A glutamate on one helix of a bacterial type II toxin-antitoxin system RelE/ParE family toxin stands out in this binding site, because both chains of the starting antibody Fv meet it.

Target sequence: MTYQIEYTESAIDDIAYFKKYERVLIVTAIEEQLTYEPIREVRNRKPMGANALARWEVRVGKYRIFYDVEVLDRVVLIKAVGWKAHNTLYIRGKEYPL

Starting design: VH: QVQLQESGPGLVKPSETLSLTCTVSGFSVSRDTWHWVRQAPGKGLEWLGVINLFEVTRYNTPFTSRLTISVDTSKNQFSLKLSSVTAADTAVYYCARQESRSLEHWGQGTLVTVSS VL: EIVLTQSPDFQSVTPKEKVTITCRASQSVDDWLHWYQQKPDQSPKLLIKHASTLQSGIPSRFSGSGSGTDFTLTINSLEAEDAATYYCQQMYKYPFTFGQGTKLEIK

A model of the two together, with the target as the first chain:
């Protein structure tokens, strides 16, 4: 089952913070990994706990992509995009506590 | 209402660069995903490439070395450049807007002839 | 690259008859298969998206079915204005591809 990828306004701004080559890596990974099996739990993709940015997270190297899935509508909604350094999540250069 | 209009020279000499512009009205070019498709006379449709709202591009395999798709937000346009053209590049060129991962809105098309 | 093969290439049909056009993909495209109509000297027009969803403004005599590799466009009770070339397209995997087209003439 394939899914439409949609982005919140906040996620668009998060992605715009990155340099062009980083945006290519992130957007390509979103399309390749989340179009087909967004809710399948694997090593780099798992559900999030309560009070998280989104219900799901996928990891691409240092990058972290947070998304919700509407299975009935077949939509993946990208909620936030950041990166990890030293076990700390950053979104648009600001530390985000988890 | 979204409207798309292709423009550019109708005649291009072999080995030169074909350059086309799609002017978008009724919607911001920076907020969506835009495609180029062409059709040689009497032939079928051929997908050329896409540029999304993040300016990430994908090109059809035969065109990866020759094709550039770009956006000019100040003019609300996106464009196609195809280098080193031959007679095989003679076609009607269409711009199209993606909605729901389908091509719901198309320009009228513009014929480009590659000839000496 | 995913190849889409349409059948038939050409069909001449009497008005009010049922027309079936097929599209077969060289590998699964799930339901990311779209149908377009193109009349002479006109831009393609989206008819059916995602295998079976009728686009707004398209007459209900058009329908689509299938998933995976085998897809069908059906025109129930053909009208003279339906004379056109029909293309299937997959947007499942880059590069996106079109079928070779099916030209439909009305007797």
């Amino acid at each position: 089952m394939t899914y439409q990828i949609e982005y919140t306004e906040s996620a668009i701004d998060d992605i715009a913070y990155f340099k062009k080559y980083e945006r290519v890596l992130i957007v390509t990974a979103i399309e390749e990994q989340l179009t087909y099996e967004p809710i399948r739990e694997v090593r780099n993709r798992k559900p999030m706990g309560a009070n998280a940015l989104a219900r799901w997270e996928v990891r691409v190297g240092k990058y972290r992509i947070f998304y919700d899935v509407e299975v009935l509508d077949r939509v993946v909604l990208i909620k936030a995009v950041g990166w990890k350094a030293h076990n700390t999540l950053y979104i648009r250069g600001k530390e985000y506590p988890l | 209402q979204v409207q798309l209009q292709e423009s550019g020279p109708g005649l291009v000499k072999p080995s030169e660069t074909l350059s086309l512009t799609c002017t978008v009205s009724g919607f911001s070019v920076s907020r969506d995903t835009w495609h180029w498709v062409r059709q040689a006379p009497g032939k079928g449709l051929e997908w050329l490439g896409v540029i999304n709202l993040f300016e990430v591009t994908r090109y059809n395999t035969p065109f990866t070395s020759r094709l550039t798709i770009s956006v000019d937000t100040s003019k609300n346009q996106f464009s196609l450049k195809l280098s080193s053209v031959t007679a095989a590049d003679t076609a009607v060129y269409y711009c199209a807007r993606q909605e729901s991962r389908s091509l719901e809105h198309w320009g009228q098309g513009t014929l480009v002839t590659v000839s000496s | 690259e995913i190849v889409l093969t349409q059948s038939p290439d050409f069909q001449s049909v009497t008005p009010k008859e049922k027309v079936t056009i097929t599209c077969r993909a060289s590998q699964s495209v799930d339901d990311w298969l779209h149908w377009y109509q193109q009349k002479p000297d006109q831009s393609p027009k989206l008819l059916i998206k995602h295998a079976s969803t009728l686009q707004s403004g398209i007459p209900s005599r058009f329908s689509g079915s299938g998933s995976g590799t085998d897809f069908t466009l059906t025109i129930n009770s053909l009208e003279a204005e339906d004379a056109a070339t029909y293309y299937c397209q997959q947007m499942y995997k880059y590069p996106f591809t079109f079928g070779q087209g099916t030209k439909l003439e009305i007797k």

Every structure and binding outcome here comes from computation, with nothing measured. Residues are numbered sequentially along each chain.

That glutamate, target E31, begins with a salt bridge to heavy-chain R58 and a hydrogen bond to light-chain Y94. Nearby, heavy-chain L53, F54 and V56 cover a hydrophobic patch of target Y7, I12, I15, V24 and V27. The light chain's CDR-L1 lies against the target's N-terminus and its strand residue R74.

## Mutant 1: heavy-chain R58N

With R58N in CDR-H2, predicted binding is weaker than for the starting design. The arginine pairs with target E31, whereas the asparagine cannot be placed reliably. Losing both reach and positive charge is a plausible cause, and R58 stays.

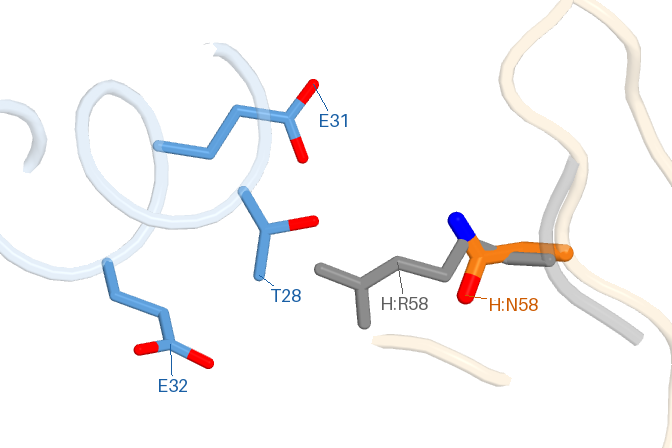
Heavy-chain R58N, with the old side chain in gray, the new one in orange, and target T28, E31 and E32 in blue. Dashes in these pictures mark polar contacts in a single prediction; a bond that most other predictions lack is treated as absent in the text.

## Mutant 2: heavy-chain S100N

S100N in CDR-H3 leaves predicted binding essentially unchanged. Serine and asparagine both only graze target Q4, so the larger polar group seems to find nothing new to do. The serine is retained.

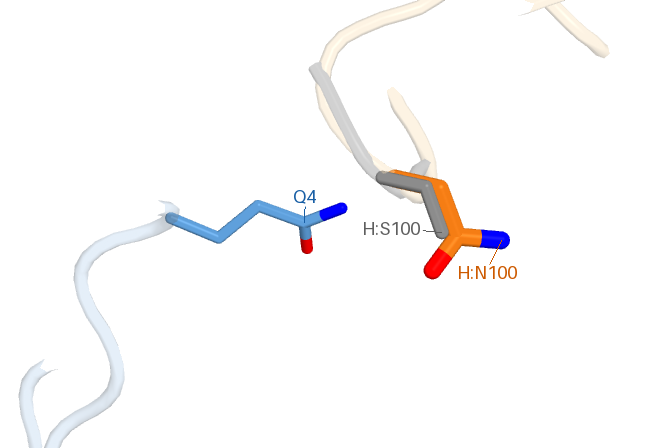
Heavy-chain S100N beside target Q4.

## Mutant 3: light-chain W32D

W32D in CDR-L1 is expected to enhance affinity greatly. The tryptophan lies against target T2, Y3 and Q4 and hydrogen-bonds to T2. The aspartate sits against M1 and T2, bonds to both the side chain and backbone of T2, and forms a salt bridge with R74. A small carboxylate probably suits this cluster of hydrogen-bond donors and positive charge better than a bulky ring.

Other contacts shift and may contribute. Light-chain D30 loses its bonds to target T2 and its packing with M1, while heavy-chain N52, L53 and Q98 gain contacts with target E31, Y7 and Q4, respectively. This becomes the best design so far.

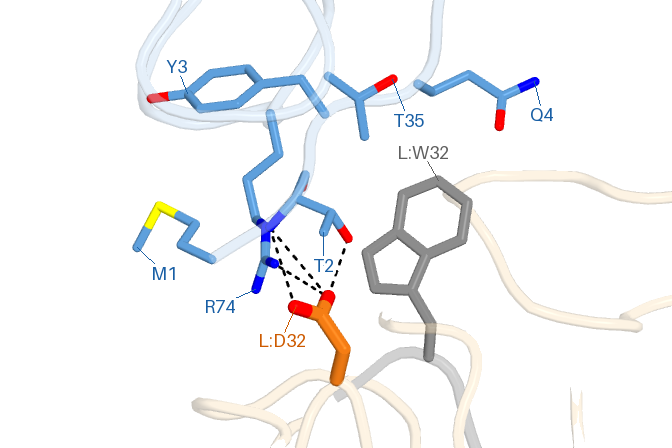
Light-chain W32D among target M1, T2, Y3, Q4 and R74.

## Mutant 4: heavy-chain T33Y

Predicted binding is improved by T33Y in CDR-H1. The threonine has no consistent contact, but the tyrosine reaches the backbone of target I5 with a hydrogen bond. Its length likely lets it use a strand that threonine cannot reach. The backbone of heavy-chain S100 also gains a bond to target Q4, although heavy-chain D32 now sits near the similarly charged target E6. T33Y is carried forward.

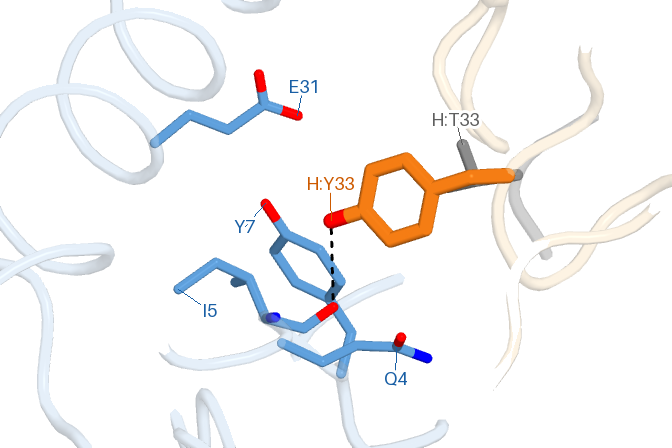
Heavy-chain T33Y with target Q4, I5, Y7 and E31.

## Mutant 5: heavy-chain S100N

Tried again in this new background, S100N comes out level with the best design so far in the prediction. Either residue bonds to target Q4 through its own backbone, which may be why the side chain matters little. An added bond from heavy-chain Y33 to target E31 brings no clear benefit, and S100 remains.

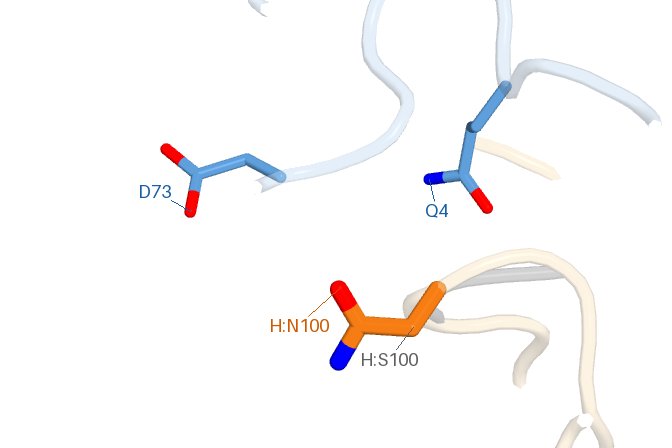
Heavy-chain S100N near target Q4 and D73.

## Mutant 6: heavy-chain F54M

The CDR-H2 mutation F54M has little effect on predicted binding. Phenylalanine touches target Y7, I12, I15 and V27, while methionine keeps only I15 and V27. Meanwhile, heavy-chain R58 regains a salt bridge with target E31. A flexible hydrophobic side chain may be adequate here, or the bridge may offset the lost packing. The mutation is not adopted.

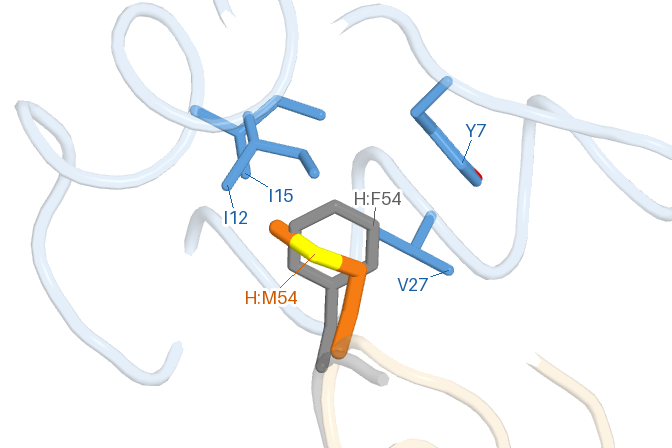
Heavy-chain F54M against target Y7, I12, I15 and V27.

## Mutant 7: light-chain D31K

The D31K mutant, altered in CDR-L1, is expected to be a weaker binder. The aspartate forms a salt bridge with target R74, but the lysine finds no lasting partner, and neighboring light-chain D32 loses its own bridge to R74. Reversing one charge thus appears to disturb the whole acidic pair facing this arginine. D31 is kept.

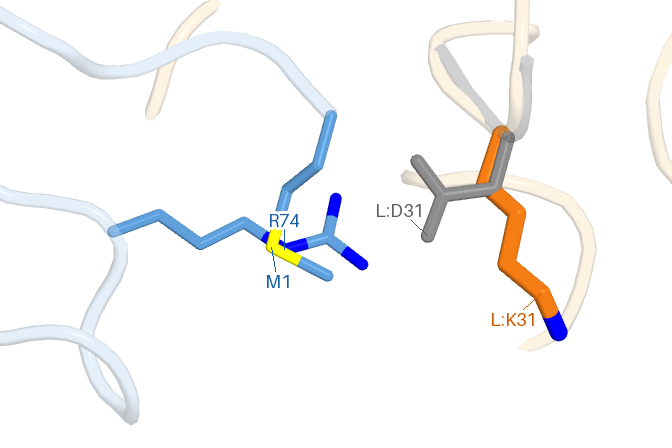
Light-chain D31K with target M1 and R74.

## Mutant 8: heavy-chain E99R

Predicted binding is about the same after E99R in CDR-H3. Both side chains merely brush target Q4. This charge reversal is probably tolerated because neither residue has a charged partner on the target. The design keeps E99.

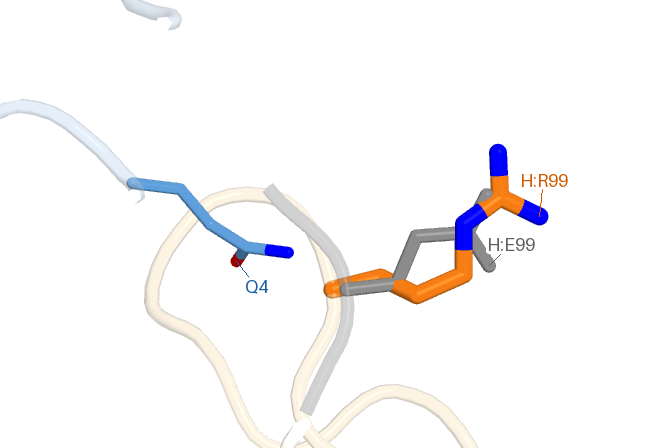
Heavy-chain E99R next to target Q4.

## Mutant 9: heavy-chain N52K

N52K in CDR-H2 comes out ahead in the prediction. A hydrogen bond to target E31 becomes a salt bridge, a natural match for that acidic residue. The loop's other contacts also change: heavy-chain F54 trades target Y7 and V27 for A16 and R23, and heavy-chain R58 loses a bridge to target E32. In CDR-H1, R31 gains packing against target I12. The benefit could come from the charge, the rearrangement or both. N52K joins the best design so far.

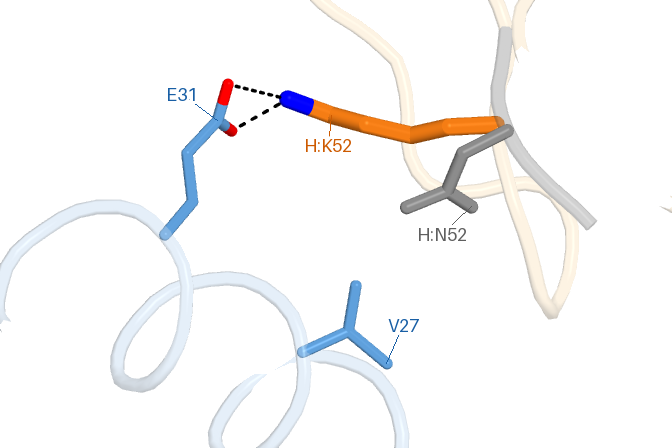
Heavy-chain N52K beside target V27 and E31.

## Mutant 10: heavy-chain S100H

S100H in CDR-H3 makes no appreciable difference to predicted binding. The backbone bond to target Q4 persists, though heavy-chain R101 loses packing with target Y3 and Q4. As with asparagine, the result suggests a position that works mainly through its backbone. Serine stays in place.

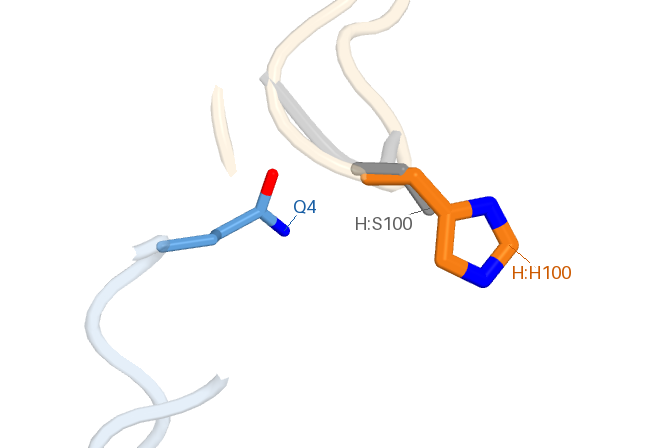
Heavy-chain S100H with target Q4.

## Mutant 11: heavy-chain R101E

R101E in CDR-H3 is expected to reduce affinity. Like arginine, glutamate lies along target T2, Y3 and Q4 and bonds to Q4 through its backbone, but it lacks the hydrogen bond to T2. That loss, or the reversed charge, apparently outweighs new contacts from heavy-chain R31 to the target Y7 backbone and from heavy-chain K52 to target E31. R101 is retained.

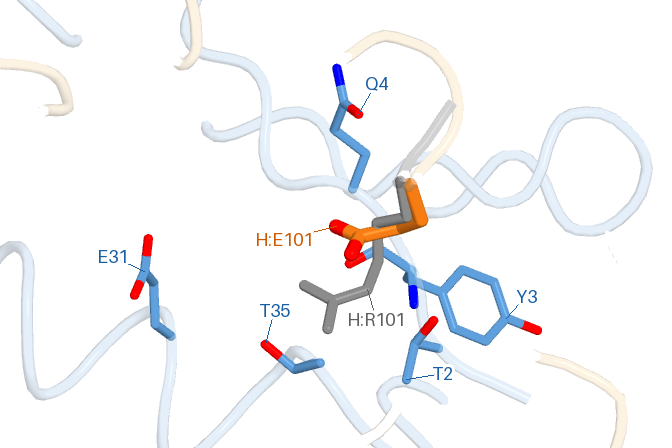
Heavy-chain R101E among target T2, Y3, Q4, E31 and T35.

## Mutant 12: heavy-chain R31Y

With R31Y in CDR-H1, predicted binding holds steady. Tyrosine preserves the packing against target I12 and gives up the salt bridge to E9. The bridge may be worth little, as is common when water competes for the charges. The mutation is set aside.

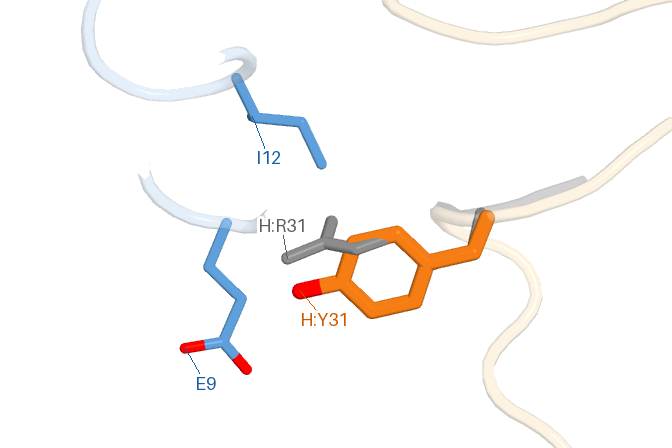
Heavy-chain R31Y near target E9 and I12.

## Mutant 13: light-chain D32F

D32F in CDR-L1 falls far behind in the prediction. The aspartate engages target M1, T2 and R74, while the phenylalanine mutant yields no trustworthy pose from which to read contacts. Its ring can supply neither the hydrogen bonds nor the salt bridge. Taken with the original tryptophan, this suggests that a small acid fits here much better than an aromatic residue. D32 stays.

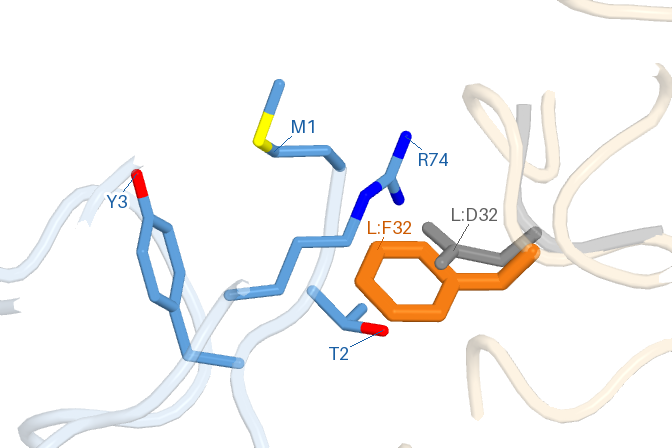
Light-chain D32F, laid onto the earlier design's pose, with target M1, T2, Y3 and R74.

## Mutant 14: heavy-chain K52H

Predicted binding is effectively unchanged by K52H in CDR-H2. Histidine loses the salt bridge and only skims target V27 and E31. Elsewhere, heavy-chain R58 recovers its bridge to target E32, and heavy-chain D32 no longer lies close to target E6. These shifts may compensate, but the result cautions against crediting lysine's earlier gain to its bridge alone. K52 remains.

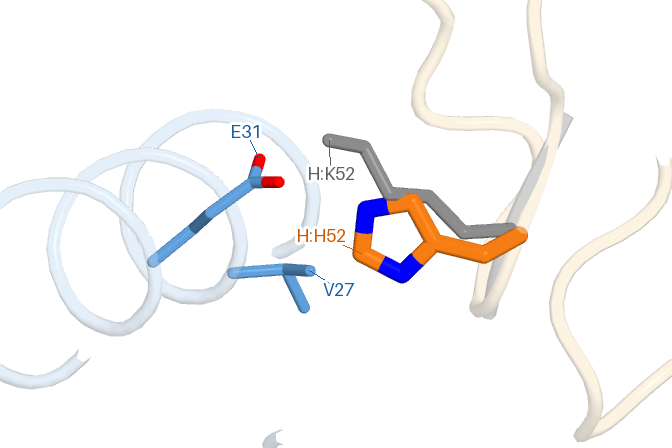
Heavy-chain K52H beside target V27 and E31.

## Mutant 15: heavy-chain R101L

R101L in CDR-H3 gives weaker predicted binding. Leucine maintains the packing along target T2, Y3 and Q4 and the backbone bond to Q4, and light-chain H50 gains a bond to target R74. Like glutamate, however, leucine lacks both the bond to T2 and the positive charge, so packing alone seems insufficient. The arginine is kept.

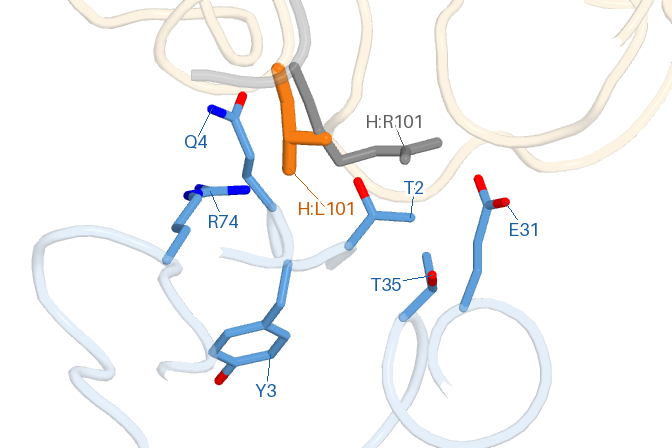
Heavy-chain R101L with target T2, Y3, Q4 and R74.

## The final design and what the target wants

The best design overall combines light-chain W32D with heavy-chain T33Y+N52K, and its predicted binding is far stronger than that of the starting design, with a confidently modelled interface.

Final design: VH: QVQLQESGPGLVKPSETLSLTCTVSGFSVSRDYWHWVRQAPGKGLEWLGVIKLFEVTRYNTPFTSRLTISVDTSKNQFSLKLSSVTAADTAVYYCARQESRSLEHWGQGTLVTVSS VL: EIVLTQSPDFQSVTPKEKVTITCRASQSVDDDLHWYQQKPDQSPKLLIKHASTLQSGIPSRFSGSGSGTDFTLTINSLEAEDAATYYCQQMYKYPFTFGQGTKLEIK

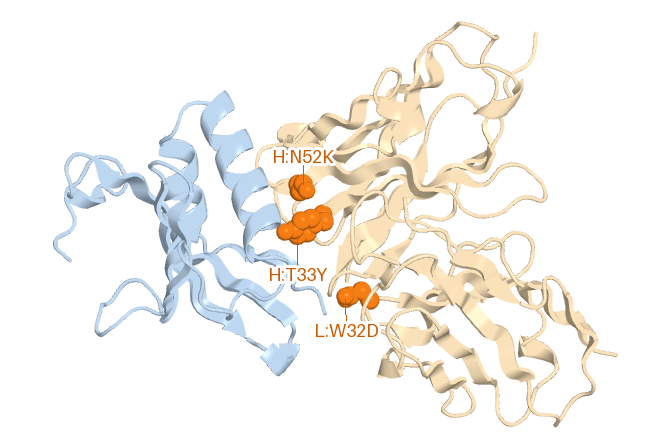
The whole final complex, with the target in pale blue, the binder in pale orange, and side chains that differ from the start as orange spheres.

Above all, the predictions favor a small acidic residue at light-chain position 32, linking target T2 and R74, with a second acid at position 31. In the heavy chain, they favor tyrosine at 33 to reach the target I5 backbone and arginine at 101 to bond with T2. Near target E31, lysine or histidine serves at heavy-chain 52, and arginine is preferred to asparagine at 58.

Heavy-chain L53, F54 and V56 cover the hydrophobic patch, with methionine tolerated at 54. Light-chain Y92 and Y94 contact target Y36 and E31, respectively, though neither is varied here. Heavy-chain positions 31, 99 and 100 accept the substitutions tried without benefit. The predictions argue against an aromatic ring at light-chain 32, a positive charge at light-chain 31, and replacements at heavy-chain 101 that keep the packing but give up the hydrogen bond to target T2.